The target is a universal stress protein of the UspA family, from Burkholderiaceae.

Target sequence: MTAIVLAMDGSTYSRHAATWLASTTCLAQPLIVHVVHVSPILGRTGFSAVDFETENREEARVVFESARGLLEGRVSELHEHWLRGNASEEILRFATENAVDLIIVGAKGIGALRSSIIGSVVSKIAAQSTVPALIVNPNDQEG

Starting minibinder sequence: MVYRQKIPEKILEFFAKMPKEGRNARLIFKVRHSPYETMIFFKNILDDYPYVFEMVQNDDGSYELIIRKRKLQ

Predicted starting complex, target first:
Amino acid sequence: MTAIVLAMDGSTYSRHAATWLASTTCLAQPLIVHVVHVSPILGRTGFSAVDFETENREEARVVFESARGLLEGRVSELHEHWLRGNASEEILRFATENAVDLIIVGAKGIGALRSSIIGSVVSKIAAQSTVPALIVNPNDQEG
Amino acid sequence: MVYRQKIPEKILEFFAKMPKEGRNARLIFKVRHSPYETMIFFKNILDDYPYVFEMVQNDDGSYELIIRKRKLQ
């Protein structure tokens, strides 16, 4: 059995990581995948909560739809987790609480593409995680 | 006694057997003790492929050990 956290933000990097995971035959079955998307929380001075909640919910829906399109039928269990808070903190807490074997994240350019919390998340996960982190970068050109 | 931090061999074997599309992937894990012995242990398991090992020390004195496949041709 292999339990995985796949952190996704809808970027091409996170979709590459999901595609790469979907194509593997080398992980011990059953393969349990937790797709995690973390949305930011407004600060106490941010008062457009309804607008942010609606947009965050739509972003999460798109991310999970993409994840299902890539992983459904390729893994034994696929679970979707929409979390709110600091990305590295929520991802690390989730990974520890669920005793996962591996955290998978896409790399570089993530924060520049979206208001995703995966931007600097890789550095913090690497520095603080007791769970191995796999950072997936696409090749120099998209295949 | 290999090292204090347990690293699942199934994850390391998965990384070793990844398709060519994964050659840019990096496996990162935190090593609290014996970073060089840990690196040697992984080199023995990963001996059939040229890997690049990078080590970055964290603020708390632990190390990030980064393993990636070297680009070939």

Nothing here has been tested at the bench: all structures and all effects on binding are computed predictions.

The first design combines V2I, in the binder's N-terminal loop, with K10L, in its first helix. The starting binder cannot be placed reliably on the target, so neither old residue has known contacts. The pair is predicted to be deleterious. The variant's position is also uncertain, leaving no contacts to explain the result, and the starting sequence is kept.

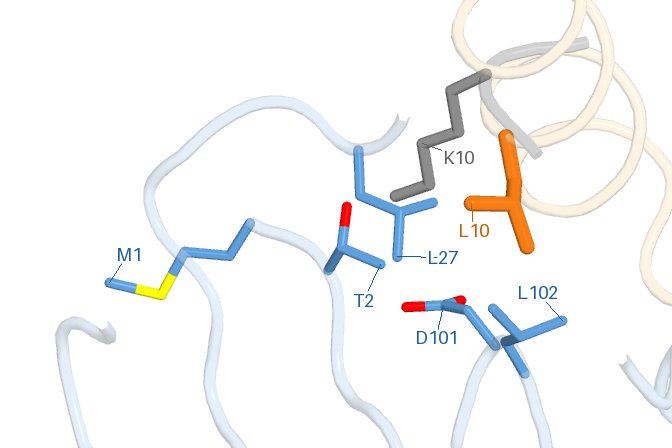
K10L near target L27, D101 and L102, with the old side chain in gray, the new one in orange and target residues in blue. Dashes in these pictures mark polar contacts in a single prediction; only those that persist from model to model count as bonds in the text.

F15E puts a negative charge in place of an aromatic ring in the same helix, again at a position with no established partners. This design ranks worse than the start and still has no dependable binding mode. Losing a hydrophobic side chain may remove surface that could be buried, but no contacts confirm this.

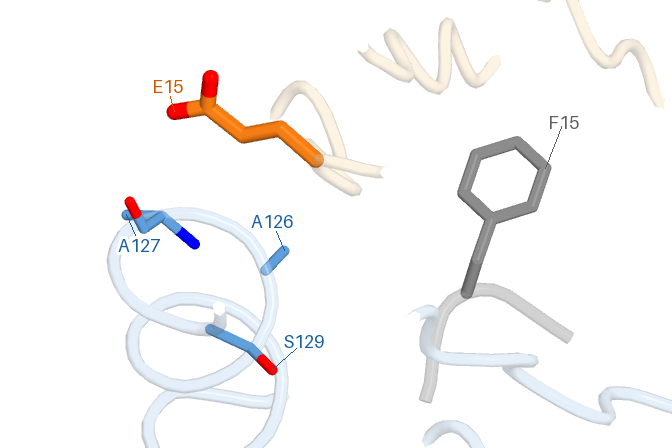
F15E near target A126, A127 and S129, with the old binder superposed on the new pose.

The next design makes two loop mutations in the starting binder, I7H and N24G, neither at a residue with defined contacts. Predicted binding is much stronger, and the binder now takes up a definite position. Its H7 makes no consistent contact, while G24 lightly brushes target I135, N137 and D140. Glycine may let the loop bend or approach the target more closely, although the two mutations cannot be credited separately. Both are carried forward in what is now the best design so far.

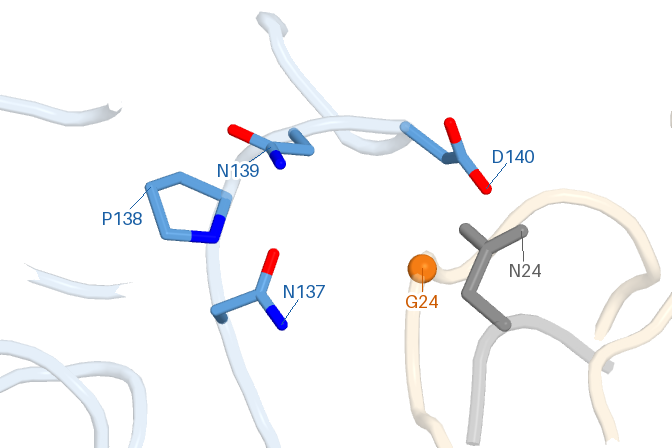
N24G beside target N137, P138, N139 and D140.

F14D replaces a helix residue that nestles among target W20, L21, T24, L27, L102 and L134. The mutation is computed to be highly unfavorable. The binder no longer docks convincingly, probably because a short, charged aspartate cannot fill this largely hydrophobic pocket and is costly to strip of water. F14 stays.

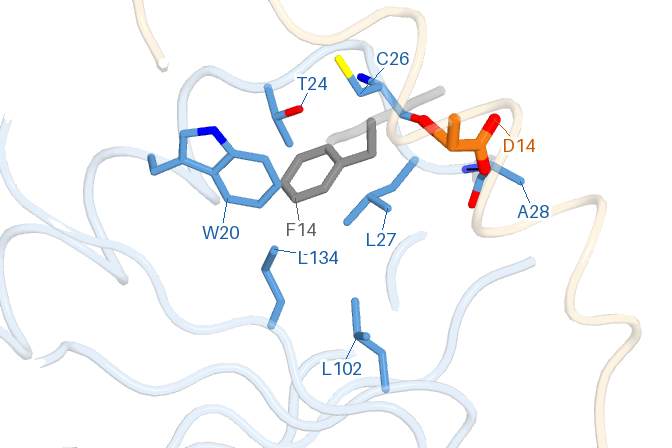
F14D among target W20, T24, L27, L102 and L134.

In the loop after the helix, P19V changes a proline that rests against target W20. The result is a far poorer predicted binder, with no reliable placement. Valine is also nonpolar, so hydrophobicity alone seems insufficient. The proline ring may both fit against the tryptophan and hold the loop in shape.

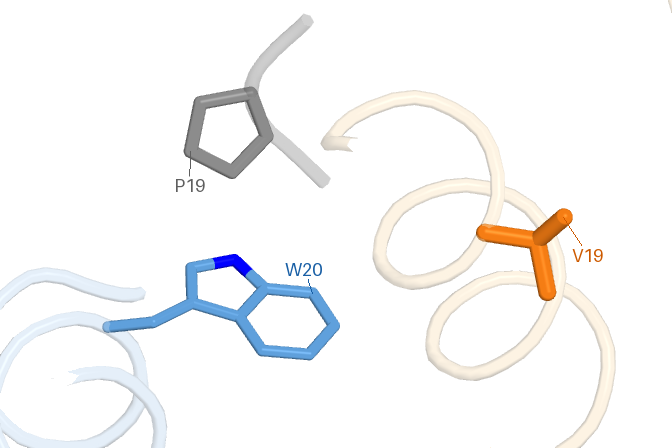
P19V beside target W20, with the variant superposed on the earlier pose.

The neighboring binder residue, M18, also leans on target W20, and M18W gives it a large aromatic side chain. This design ranks much worse, and its docking becomes uncertain. A flexible methionine can mold itself around the target's ring, whereas a rigid tryptophan probably needs more room than is available.

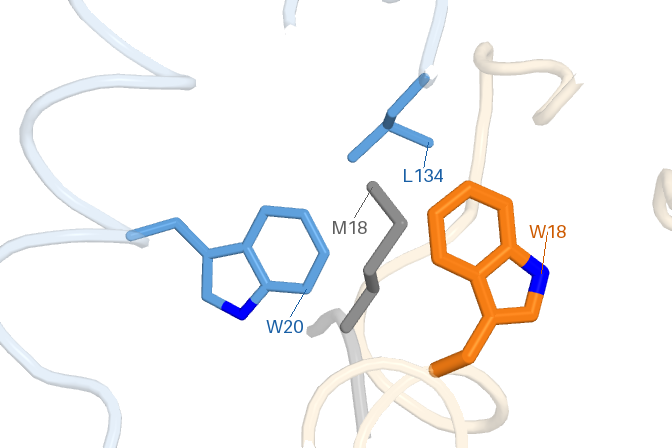
M18W near target W20 and L134, with the variant superposed on the earlier pose.

L27F enlarges a residue in the binder's first strand that lies against target L134. The mutation is predicted to be strongly deleterious, and no well-defined complex remains. Phenylalanine preserves the hydrophobic character, so the likely problem is shape: a broad, flat ring may not fit where the branched leucine does.

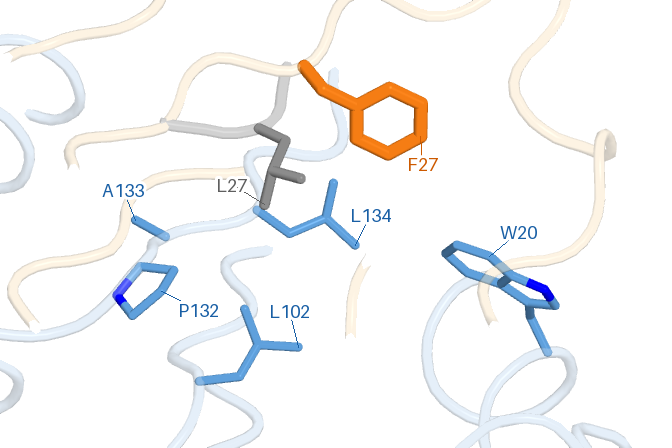
L27F near target W20, L102, P132 and L134, with the variant superposed on the earlier pose.

E64R reverses a charge in the binder's third strand, where the glutamate touches target A126. The design ranks better and becomes the best design so far. R64 lies against target A127. Elsewhere, binder I28 gains contact with target I135, and binder K30 exchanges a hydrogen bond to the backbone of target A127 for contact with T130. Arginine's long side chain may cover these small helix residues more effectively, and its positive charge may suit the end of a helix, where backbone carbonyls are exposed.

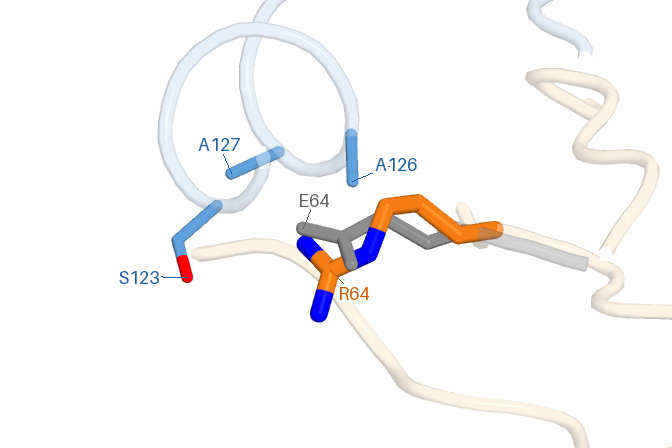
E64R beside target S123, A126 and A127.

A25V adds bulk just before the binder's first strand, where the alanine grazes target L134, I135, V136 and N137. Predicted binding is far weaker. V25 does contact target W20 and L134, but the binder moves: its E13 leaves target C26, and its F14 leaves target L21 and T24. The larger side chain seems to act as a wedge, gaining local contact at the expense of the helix. Alanine is retained.

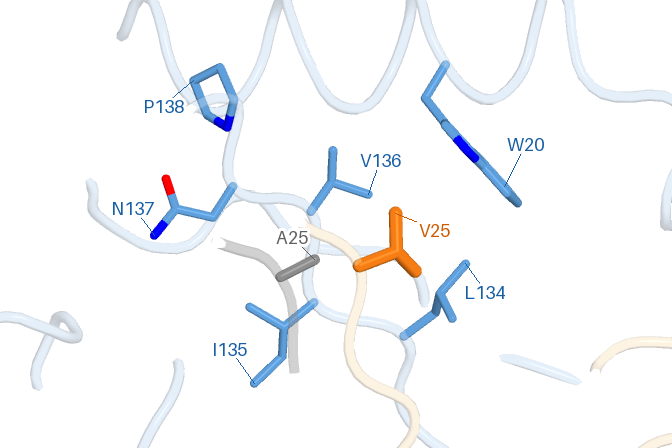
A25V near target W20 and L134 through P138.

F29A and R64Y are then made together. Binder F29, in the first strand, sits against target P132, and binder R64 against target A127. The combination is computed to be very unfavorable, and the binder can no longer be positioned with confidence. Removing an aromatic ring from a proline partner is a plausible cause, but so is exchanging the arginine for tyrosine, and this design cannot distinguish them.

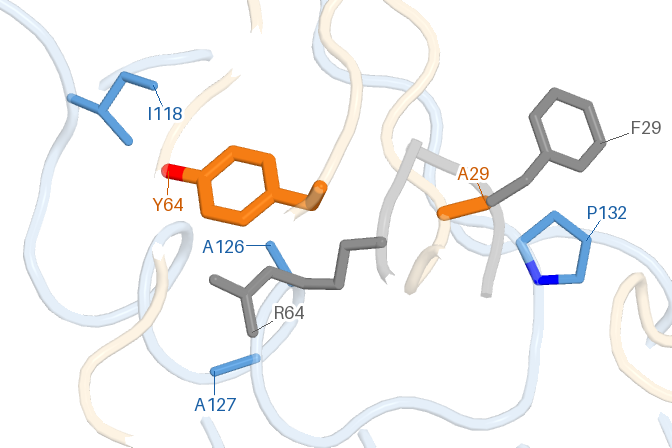
F29A and R64Y with target I118, A126, A127 and P132.

M1H alters the binder's first residue, which has no lasting contact with the target. The mutation is predicted to be neutral and is not kept. H1 likewise finds no partner. Binder Q5 gains a hydrogen bond to the backbone of target D101 while binder K17 loses contact with target W20, with no evident net effect.

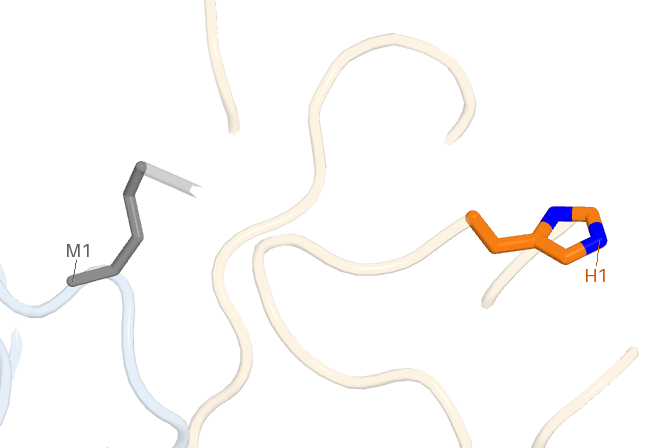
M1H, with the old binder superposed on the new pose and no target residue close enough to draw.

K10Q removes the charge from a helix residue that only skims target C26 and L27. This is a much poorer predicted binder, without a trustworthy docking position. Such light contacts do not explain so large an effect. The lysine's charge may matter to the helix or to attraction toward the target, but that is conjecture.

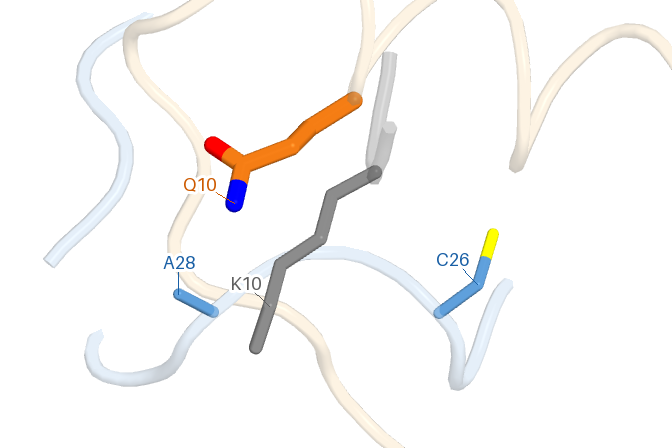
K10Q near target C26 and A28, with the variant superposed on the earlier pose.

One position along, I11W replaces an isoleucine in loose contact with target D101, L102 and P132. The design ranks far worse. W11 presses against target L102 and P132, and the binder settles differently. Its K10 gains a salt bridge to target D101 and a hydrogen bond to the backbone of target M1, and its M18 reaches target C26. However, binder E13 loses target C26, and binder F14 loses target L21 and T24. As with A25V, extra bulk appears to pull F14 from its seat, and the new contacts do not compensate.

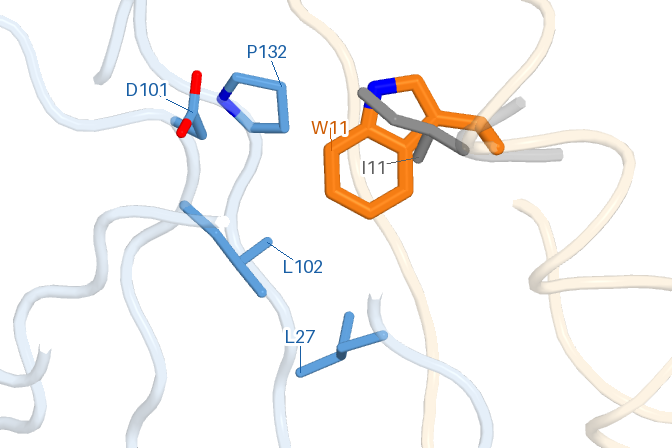
I11W near target L27, D101, L102 and P132, with the old binder superposed on the new pose.

K10W puts an aromatic ring in place of the lysine at the fringe of target C26 and L27. The mutation is predicted to be deleterious. W10 makes firmer contact with target L27, binder R32 hydrogen-bonds to the backbone of target T130, and binder N58 reaches target A127, so the added contacts do not account for the outcome. Leucine, glutamine and tryptophan at this position all remove a positive charge, which may be their shared drawback, though leucine is seen only alongside V2I.

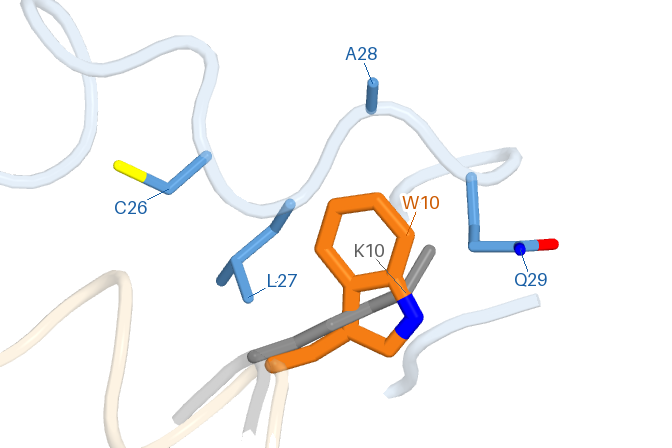
K10W beside target C26, L27, A28 and Q29.

G22N adds a polar side chain in the loop between the binder's helix and first strand, where the glycine has no regular partner. Predicted binding is stronger, making this the best design so far. N22 hydrogen-bonds to the backbone of target Y13 and A17 and lies against H16, while binder A25 makes closer contact with target V136. The small amide, able both to donate and to accept hydrogen bonds, probably fastens the loop to the target's helix without crowding it.

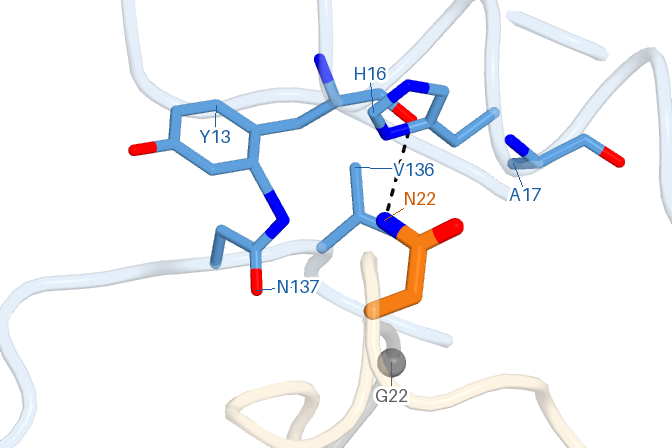
G22N near target Y13, H16, A17, V136 and N137.

V2I now appears on its own, lengthening a binder residue that makes no sustained contact with the target. The design ranks about the same, and valine is kept. I2 also stays clear of the interface. This hints that K10L caused the decline in the first design, although the surrounding sequence has since changed.

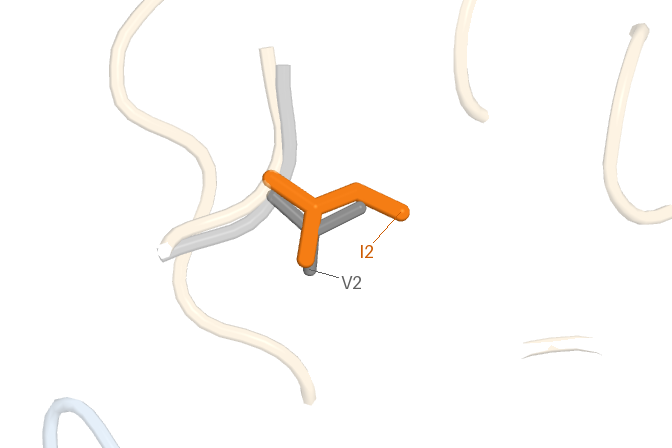
V2I, with no target residue close enough to draw.

R26E reverses a charge in the binder's first strand, at a residue whose backbone hydrogen-bonds to that of target I135. The mutation is computed to be unfavorable. The backbone bond survives, and binder R32 and N58 gain contacts with target T130 and A127, respectively, but binder N22 loses its hold on target Y13, H16 and A17. The glutamate may be repelled by the nearby acidic tail of the target, which includes D140 and E142, and so disturb the adjoining binder loop.

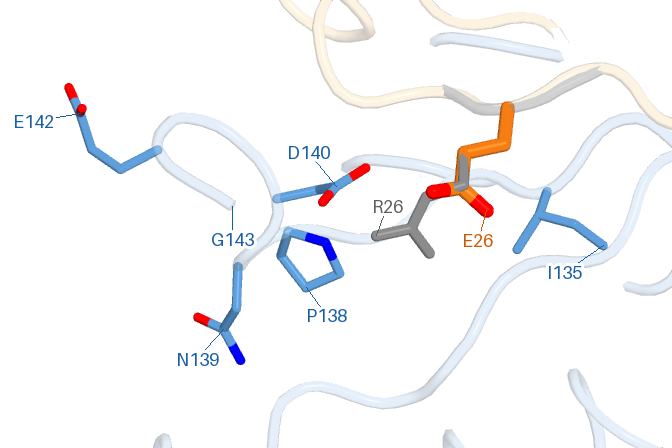
R26E near target I135, D140 and E142.

The best design overall carries I7H, N24G, E64R and G22N. It ranks far better than the start and has a confidently predicted interface.

Its sequence is: MVYRQKHPEKILEFFAKMPKENRGARLIFKVRHSPYETMIFFKNILDDYPYVFEMVQNDDGSYRLIIRKRKLQ

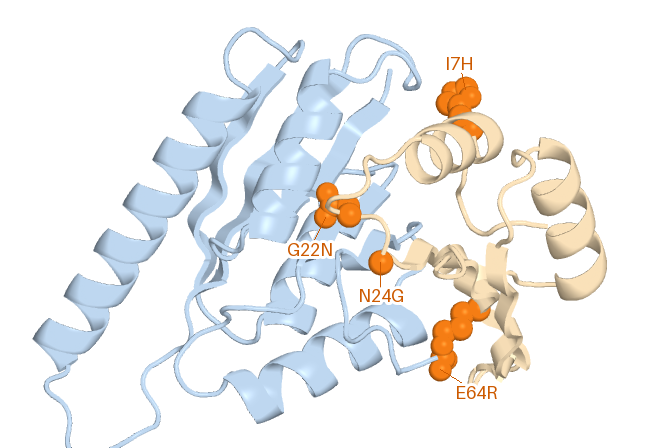
The final complex, with the target in pale blue, the binder in pale orange and side chains that differ from the start as orange spheres.

For this target, the predictions favor a binder that covers a hydrophobic patch and pairs with the strand beside it. The patch calls for an aromatic side chain at binder position 14, surrounded by target W20, L21, T24, L27, L102, I104 and L134. Close-fitting nonpolar residues support it: binder M18 and P19 against target W20, F15 and L27 against target L134, and I11 against target L102. Along the strand, the backbones of binder R26 and I28 hydrogen-bond to target I135 and A133, respectively, while binder F29 covers target P132.

Around this core, the predictions favor a small residue at binder position 25, asparagine at 22 to reach the target's helix backbone, and glycine at 24, whose benefit is seen only together with H7. They also favor keeping positive side chains at binder positions 10, 26 and 64, and binder K71 forms a modelled salt bridge with target D140. Binder positions 1 and 2 appear to matter little.

The changes to avoid are a charge in the F14 pocket, larger side chains at binder positions 11, 18, 25 and 27, loss of the proline at 19, and an acidic residue near the target's acidic tail. In these predictions, extra contacts are of little value when they come at the cost of the seating of F14 or the hydrogen bonds of N22.